# Fitting an antibody Fv to a DUF2314 domain

The surface this binder covers, on a DUF2314 domain-containing protein from Cellvibrionales, spans several strands, their neighbouring loops and a stretch of helix. It mixes aromatic rings and prolines with acidic and basic side chains.

Target sequence: MWDDPVLTNIEEHFWENRNGEVEQQKNPETFDIPSKEIRINLKRGQAAKLAFDIQTQDEDGSVQVSGERMWVIVLKKTKGHFLGILDNEPGCIEPGSGYLETGCKLWFKPEHVIGIDNPPMDYLTSSYPNEFST

Starting heavy and light variable domains: VH: QVQLVQSGAEVKKPGASVKVSCKASGYNFTGYNIVWVRQAPGQGLEWMGDLNNYNGETFYSENFKGRVTMTRDTSTSTVYMELSSLRSEDTAVYYCARVGPLNHPHDHWGQGTLVTVSS VL: DIQMTQSPSSLSASVGDRVTITCQASQDIDNEFSWYQQKPGKAPKLLIYYARKLQDGVPSRFSGSGSGQDYTLTISSLQPEDFATYYCLQHHGKPWTFGQGTKLEIK

Every structure and binding effect here comes from computation, and none has been measured. Numbering runs sequentially along each chain, without an antibody scheme. Each candidate is built from, and compared with, the incumbent: the best design so far.

## Heavy L102F

What does heavy L102F do to binding? It is predicted to impair it. In CDR-H3, the leucine rests against target A47, W71, D87, D117 and P119, and its backbone hydrogen-bonds to D117. Phenylalanine yields no reliable pose; perhaps its broad, rigid ring fits this patch poorly.

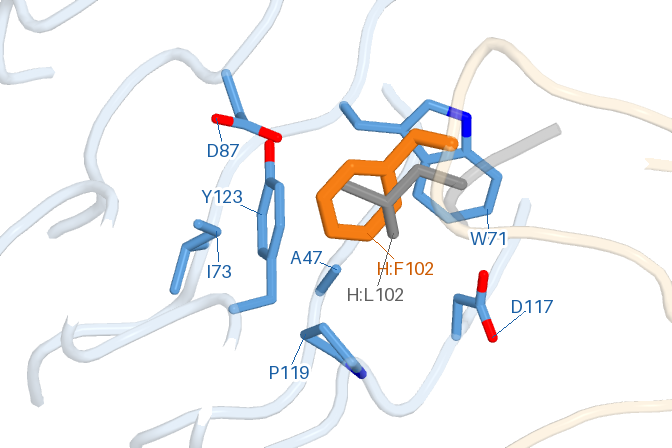
Heavy L102F near target W71, D117 and P119, with the old side chain gray, the new one orange and target residues blue. Only one of the repeated predictions is pictured each time, with dashes for its possible hydrogen bonds; the text goes by what most predictions agree on, which may be fewer bonds.

## Heavy L102R

Would heavy L102R make a stronger or weaker binder? Weaker, by prediction. The complex cannot be placed with confidence. Arginine is long and charged, plausibly a poor substitute for leucine against target W71 and P119, despite the aspartates nearby.

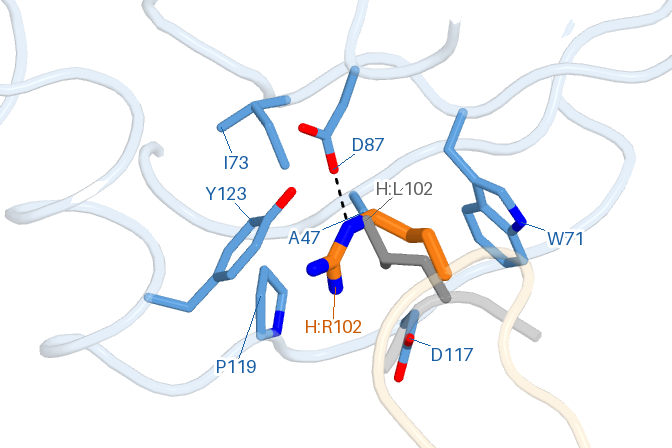
Heavy L102R among target W71, D87, D117 and P119.

## Heavy H104R

Does heavy H104R strengthen, weaken or preserve binding? It strengthens it greatly, by this estimate. The histidine has no steady partner, whereas arginine forms a salt bridge with target D87 and a hydrogen bond to target Y123, and the pose shifts. Longer reach and a dependable positive charge probably explain the gain. This candidate becomes the incumbent.

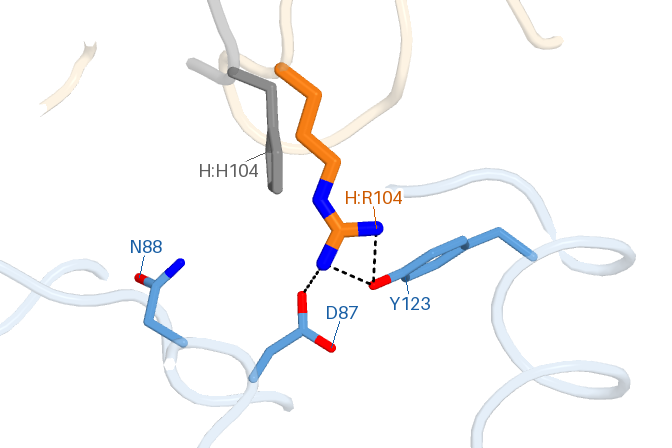
Heavy H104R beside target D87, N88 and Y123.

## Heavy Y32S + heavy L102A + light R52I

How does binding fare with heavy Y32S + heavy L102A + light R52I? Far worse, the prediction says. In the incumbent, heavy Y32 lies against target P120 and D122, hydrogen-bonding to the latter, while light R52 bonds to the backbone of target G91. Both side chains are replaced as the leucine is trimmed, and no trustworthy pose remains to apportion blame.

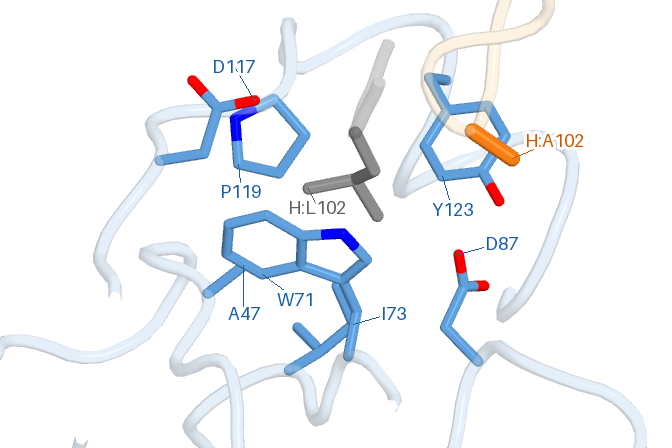
Heavy L102A laid onto the earlier pose, near target W71, D117 and P119.

## Heavy R104I

With heavy R104I, would you call the binder stronger or weaker? Much weaker, as modelled. Isoleucine can supply neither the salt bridge to target D87 nor the hydrogen bond to Y123. Although the new pose is uncertain, this suggests that those polar links matter.

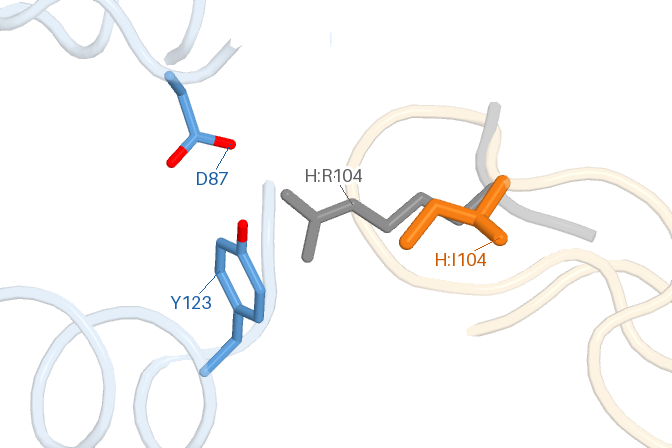
Heavy R104I beside target D87 and Y123.

## Heavy L102F with heavy R104 present

What is your estimate for heavy L102F on this incumbent? Predicted binding weakens sharply. Here the leucine's backbone hydrogen-bonds to both target W71 and D117. A bulkier ring might disturb those bonds along with the packing, but there is no dependable pose to confirm it.

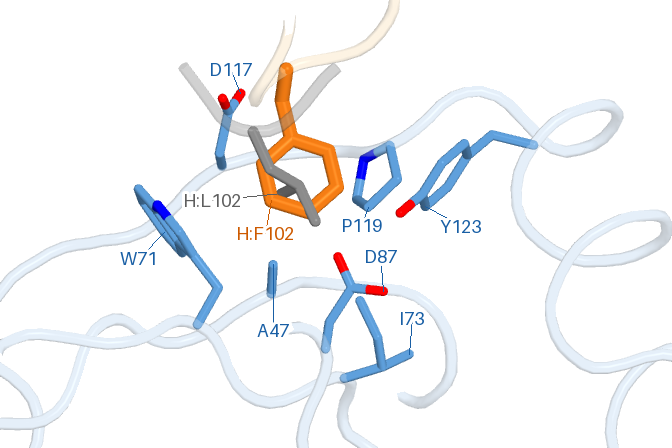
Heavy L102F among target W71, D87, D117 and P119.

## Heavy Y27L + heavy N103T + heavy R104S

What do heavy Y27L + heavy N103T + heavy R104S do to binding? They are predicted to impair it severely. Heavy Y27 only grazes target D122, and heavy N103 only brushes target W71 and D117. Losing the arginine's salt bridge is therefore the natural suspect, though the changes come together and their structure is unresolved.

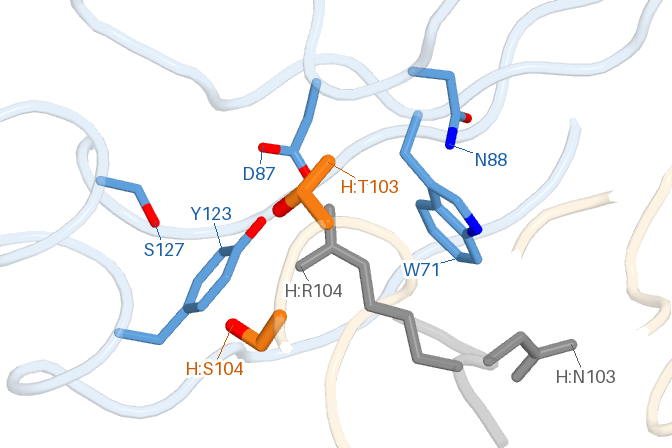
Heavy N103T + heavy R104S laid onto the earlier pose, near target W71, D87 and Y123.

## Heavy G31I

Would heavy G31I give a stronger or weaker binder? A far weaker one, by computation. This CDR-H1 glycine makes only glancing contact with target P120. Isoleucine adds bulk and restricts the backbone, but with no credible new pose, the contacts do not explain the loss.

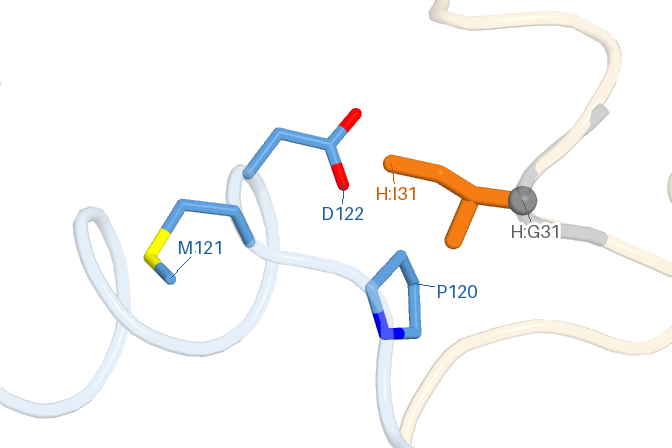
Heavy G31I laid onto the earlier pose, beside target P120, M121 and D122.

## Heavy Y32I + heavy L102F + light H92D

Do heavy Y32I + heavy L102F + light H92D strengthen, weaken or preserve binding? They weaken it greatly, by this estimate. The tyrosine's hydrogen bond to target D122 is given up, while light H92 had scarcely reached target K49. The pose is uncertain, and since heavy L102F is costly alone, we learn little about its companions.

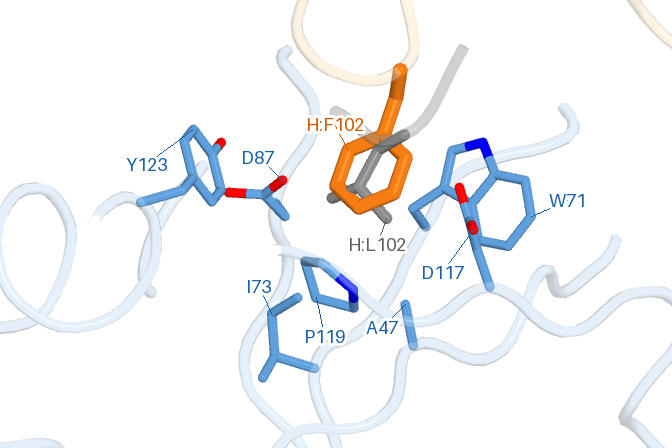
Heavy L102F near target A47, W71, D117 and P119.

## Heavy R104N + light E32Q + light R52S

And binding with heavy R104N + light E32Q + light R52S? It is expected to fall steeply. Three charged side chains turn neutral, removing the salt bridges from heavy R104 to target D87 and from light E32 to target K49. No convincing pose emerges; polarity alone may be unable to replace paired charges.

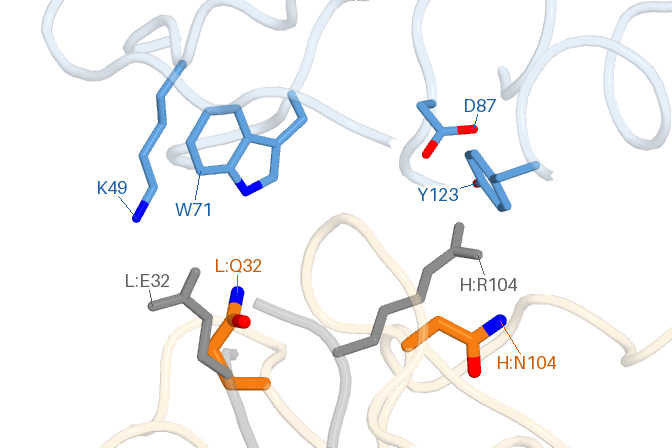
Heavy R104N + light E32Q with target K49, W71, D87 and Y123.

## Heavy L102P

If we make heavy L102P, is the result stronger or weaker? Much weaker, in the prediction. Proline constrains the backbone and lacks an amide hydrogen, probably awkward for a residue whose backbone bonds to target W71 and D117. The candidate has no reliable placement.

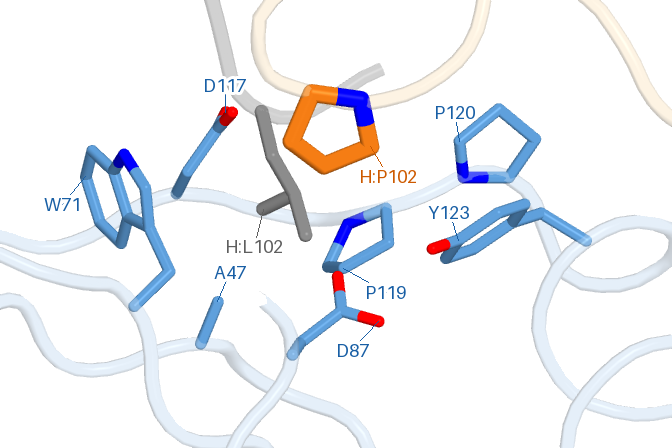
Heavy L102P among target W71, D87, D117 and P119.

## Heavy P101M + heavy L102F + heavy R104W

What would you estimate for heavy P101M + heavy L102F + heavy R104W? A large loss of predicted binding. Heavy P101 nestles against target P119, P120 and Y123, and may help shape CDR-H3. Its replacement accompanies an already unfavorable phenylalanine and the loss of the arginine, so its own effect is unknown, as is the new pose.

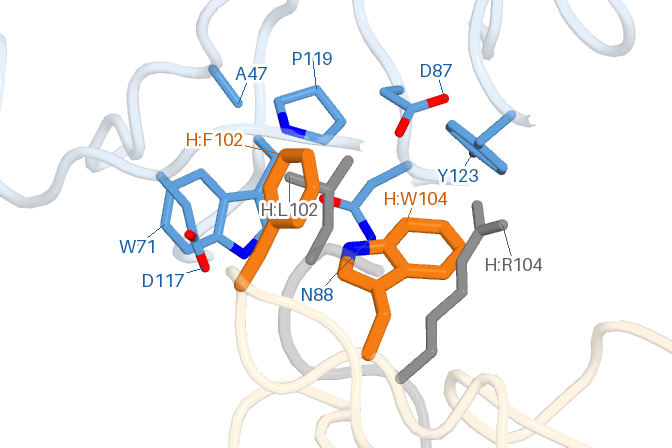
Heavy L102F + heavy R104W near target W71, D87, D117 and Y123.

## Heavy G31I + heavy H106A + light H92A

What do heavy G31I + heavy H106A + light H92A do to binding? They are predicted to improve it greatly, and all three pass into the new incumbent. Heavy I31 now lies against target D122 and Y123 on the helix. Heavy position 106 has no steady target contact before or after, and light A92 only skims target K49 and R69.

Elsewhere, heavy N103 settles against target W71, light Q27 hydrogen-bonds to the backbone of target T30, and the backbone of light D28 bonds to target R69. Heavy P101 loses contact with target P120.

Recall that heavy G31I alone fares badly. One or both alanines may let the loops settle so that isoleucine fits, but no single change can claim the credit.

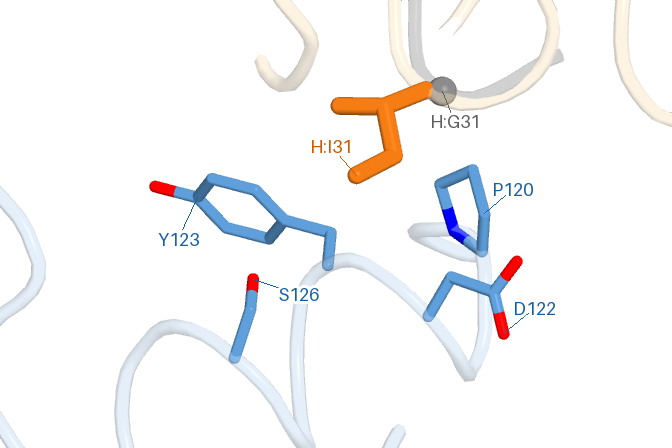
Heavy G31I, with the old binder laid onto the new pose, near target P120, D122, Y123 and S126.

## Heavy I31F

Would you call heavy I31F stronger or weaker? Weaker, as computed. Phenylalanine meets the same target residues, D122 and Y123, so the contacts alone do not explain the difference.

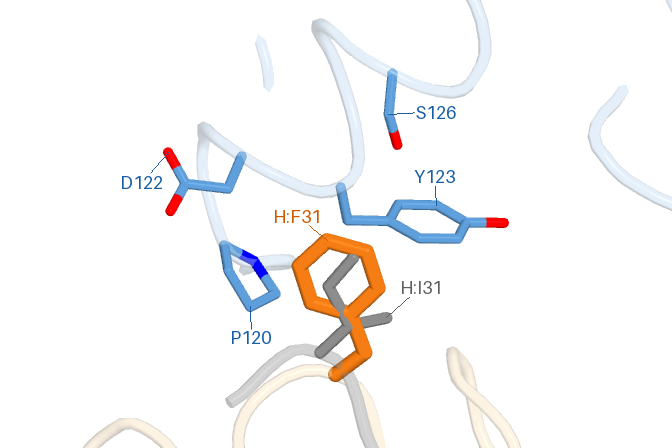
Heavy I31F beside target D122 and Y123.

## Heavy L102P with heavy I31 present

Does heavy L102P strengthen, weaken or preserve this incumbent's binding? It weakens it greatly, by this estimate. Leucine covers target A47, W71, D87, D117 and P119, with a backbone hydrogen bond to W71. Proline merely brushes target D87, N88 and Y123. Light Q27 gains a hydrogen bond to target T30, but heavy I31 loses its packing against target D122, suggesting that the disturbance spreads beyond CDR-H3.

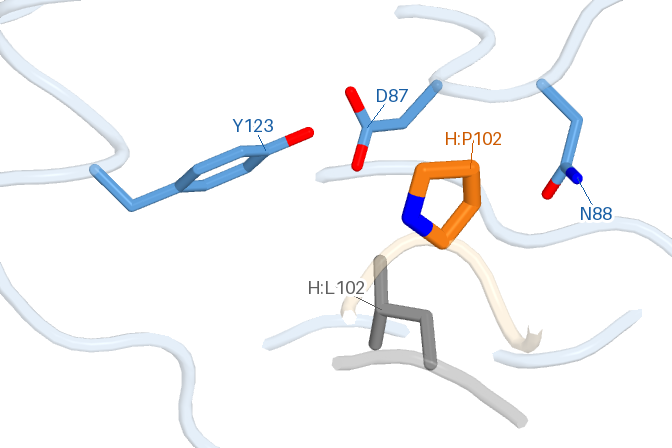
Heavy L102P, with the old binder laid onto the new pose, near target D87, N88 and Y123.

## Light E32N

What does light E32N do to binding? It is predicted to impair it. The CDR-L1 glutamate lies against target K49 and R69 and forms salt bridges with both; the shorter, neutral asparagine hardly reaches R69.

Other contacts rearrange. Heavy L102 gains target I73 and trades its backbone bond from target W71 to N88, and light Y49 bonds to target E89. Meanwhile, heavy N103 leaves target W71, and light Q27 loses its bond to target T30. The gains apparently fail to repay the losses.

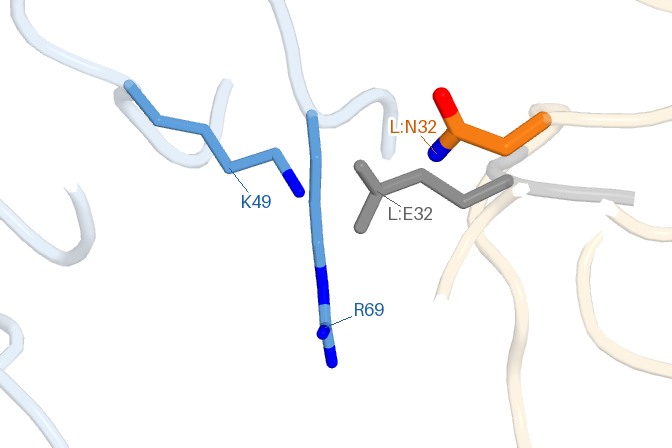
Light E32N beside target K49 and R69.

## What this target wants from a binder

The best design carries heavy G31I + heavy H104R + heavy H106A + light H92A. Its predicted binding is far better than the start's, and its interface is modelled with confidence.

Final sequences: VH: QVQLVQSGAEVKKPGASVKVSCKASGYNFTIYNIVWVRQAPGQGLEWMGDLNNYNGETFYSENFKGRVTMTRDTSTSTVYMELSSLRSEDTAVYYCARVGPLNRPADHWGQGTLVTVSS VL: DIQMTQSPSSLSASVGDRVTITCQASQDIDNEFSWYQQKPGKAPKLLIYYARKLQDGVPSRFSGSGSGQDYTLTISSLQPEDFATYYCLQHAGKPWTFGQGTKLEIK

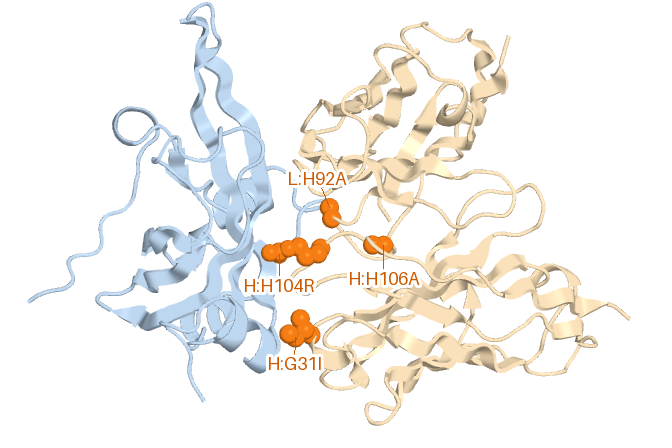
The final complex, with the target pale blue, the binder pale orange and side chains that differ from the start as orange spheres.

In CDR-H3, the predictions favor leucine at heavy 102, against the patch around target W71 and P119, and arginine at heavy 104, paired with target D87. Against the helix they prefer isoleucine to phenylalanine at heavy 31, though isoleucine succeeds only in the company of heavy A106 and light A92.

On the light chain, they favor complementary charge, most directly glutamate at light 32 for target K49 and R69. The final model also pairs light D28 with target R69, light D30 with target R18 and R69, and light K53 with target E89, though no candidate tests those positions.

They argue against phenylalanine, arginine or proline at heavy 102, against giving up the charge at heavy 104 or light 32, and against assuming that a change behaves alone as it does in combination.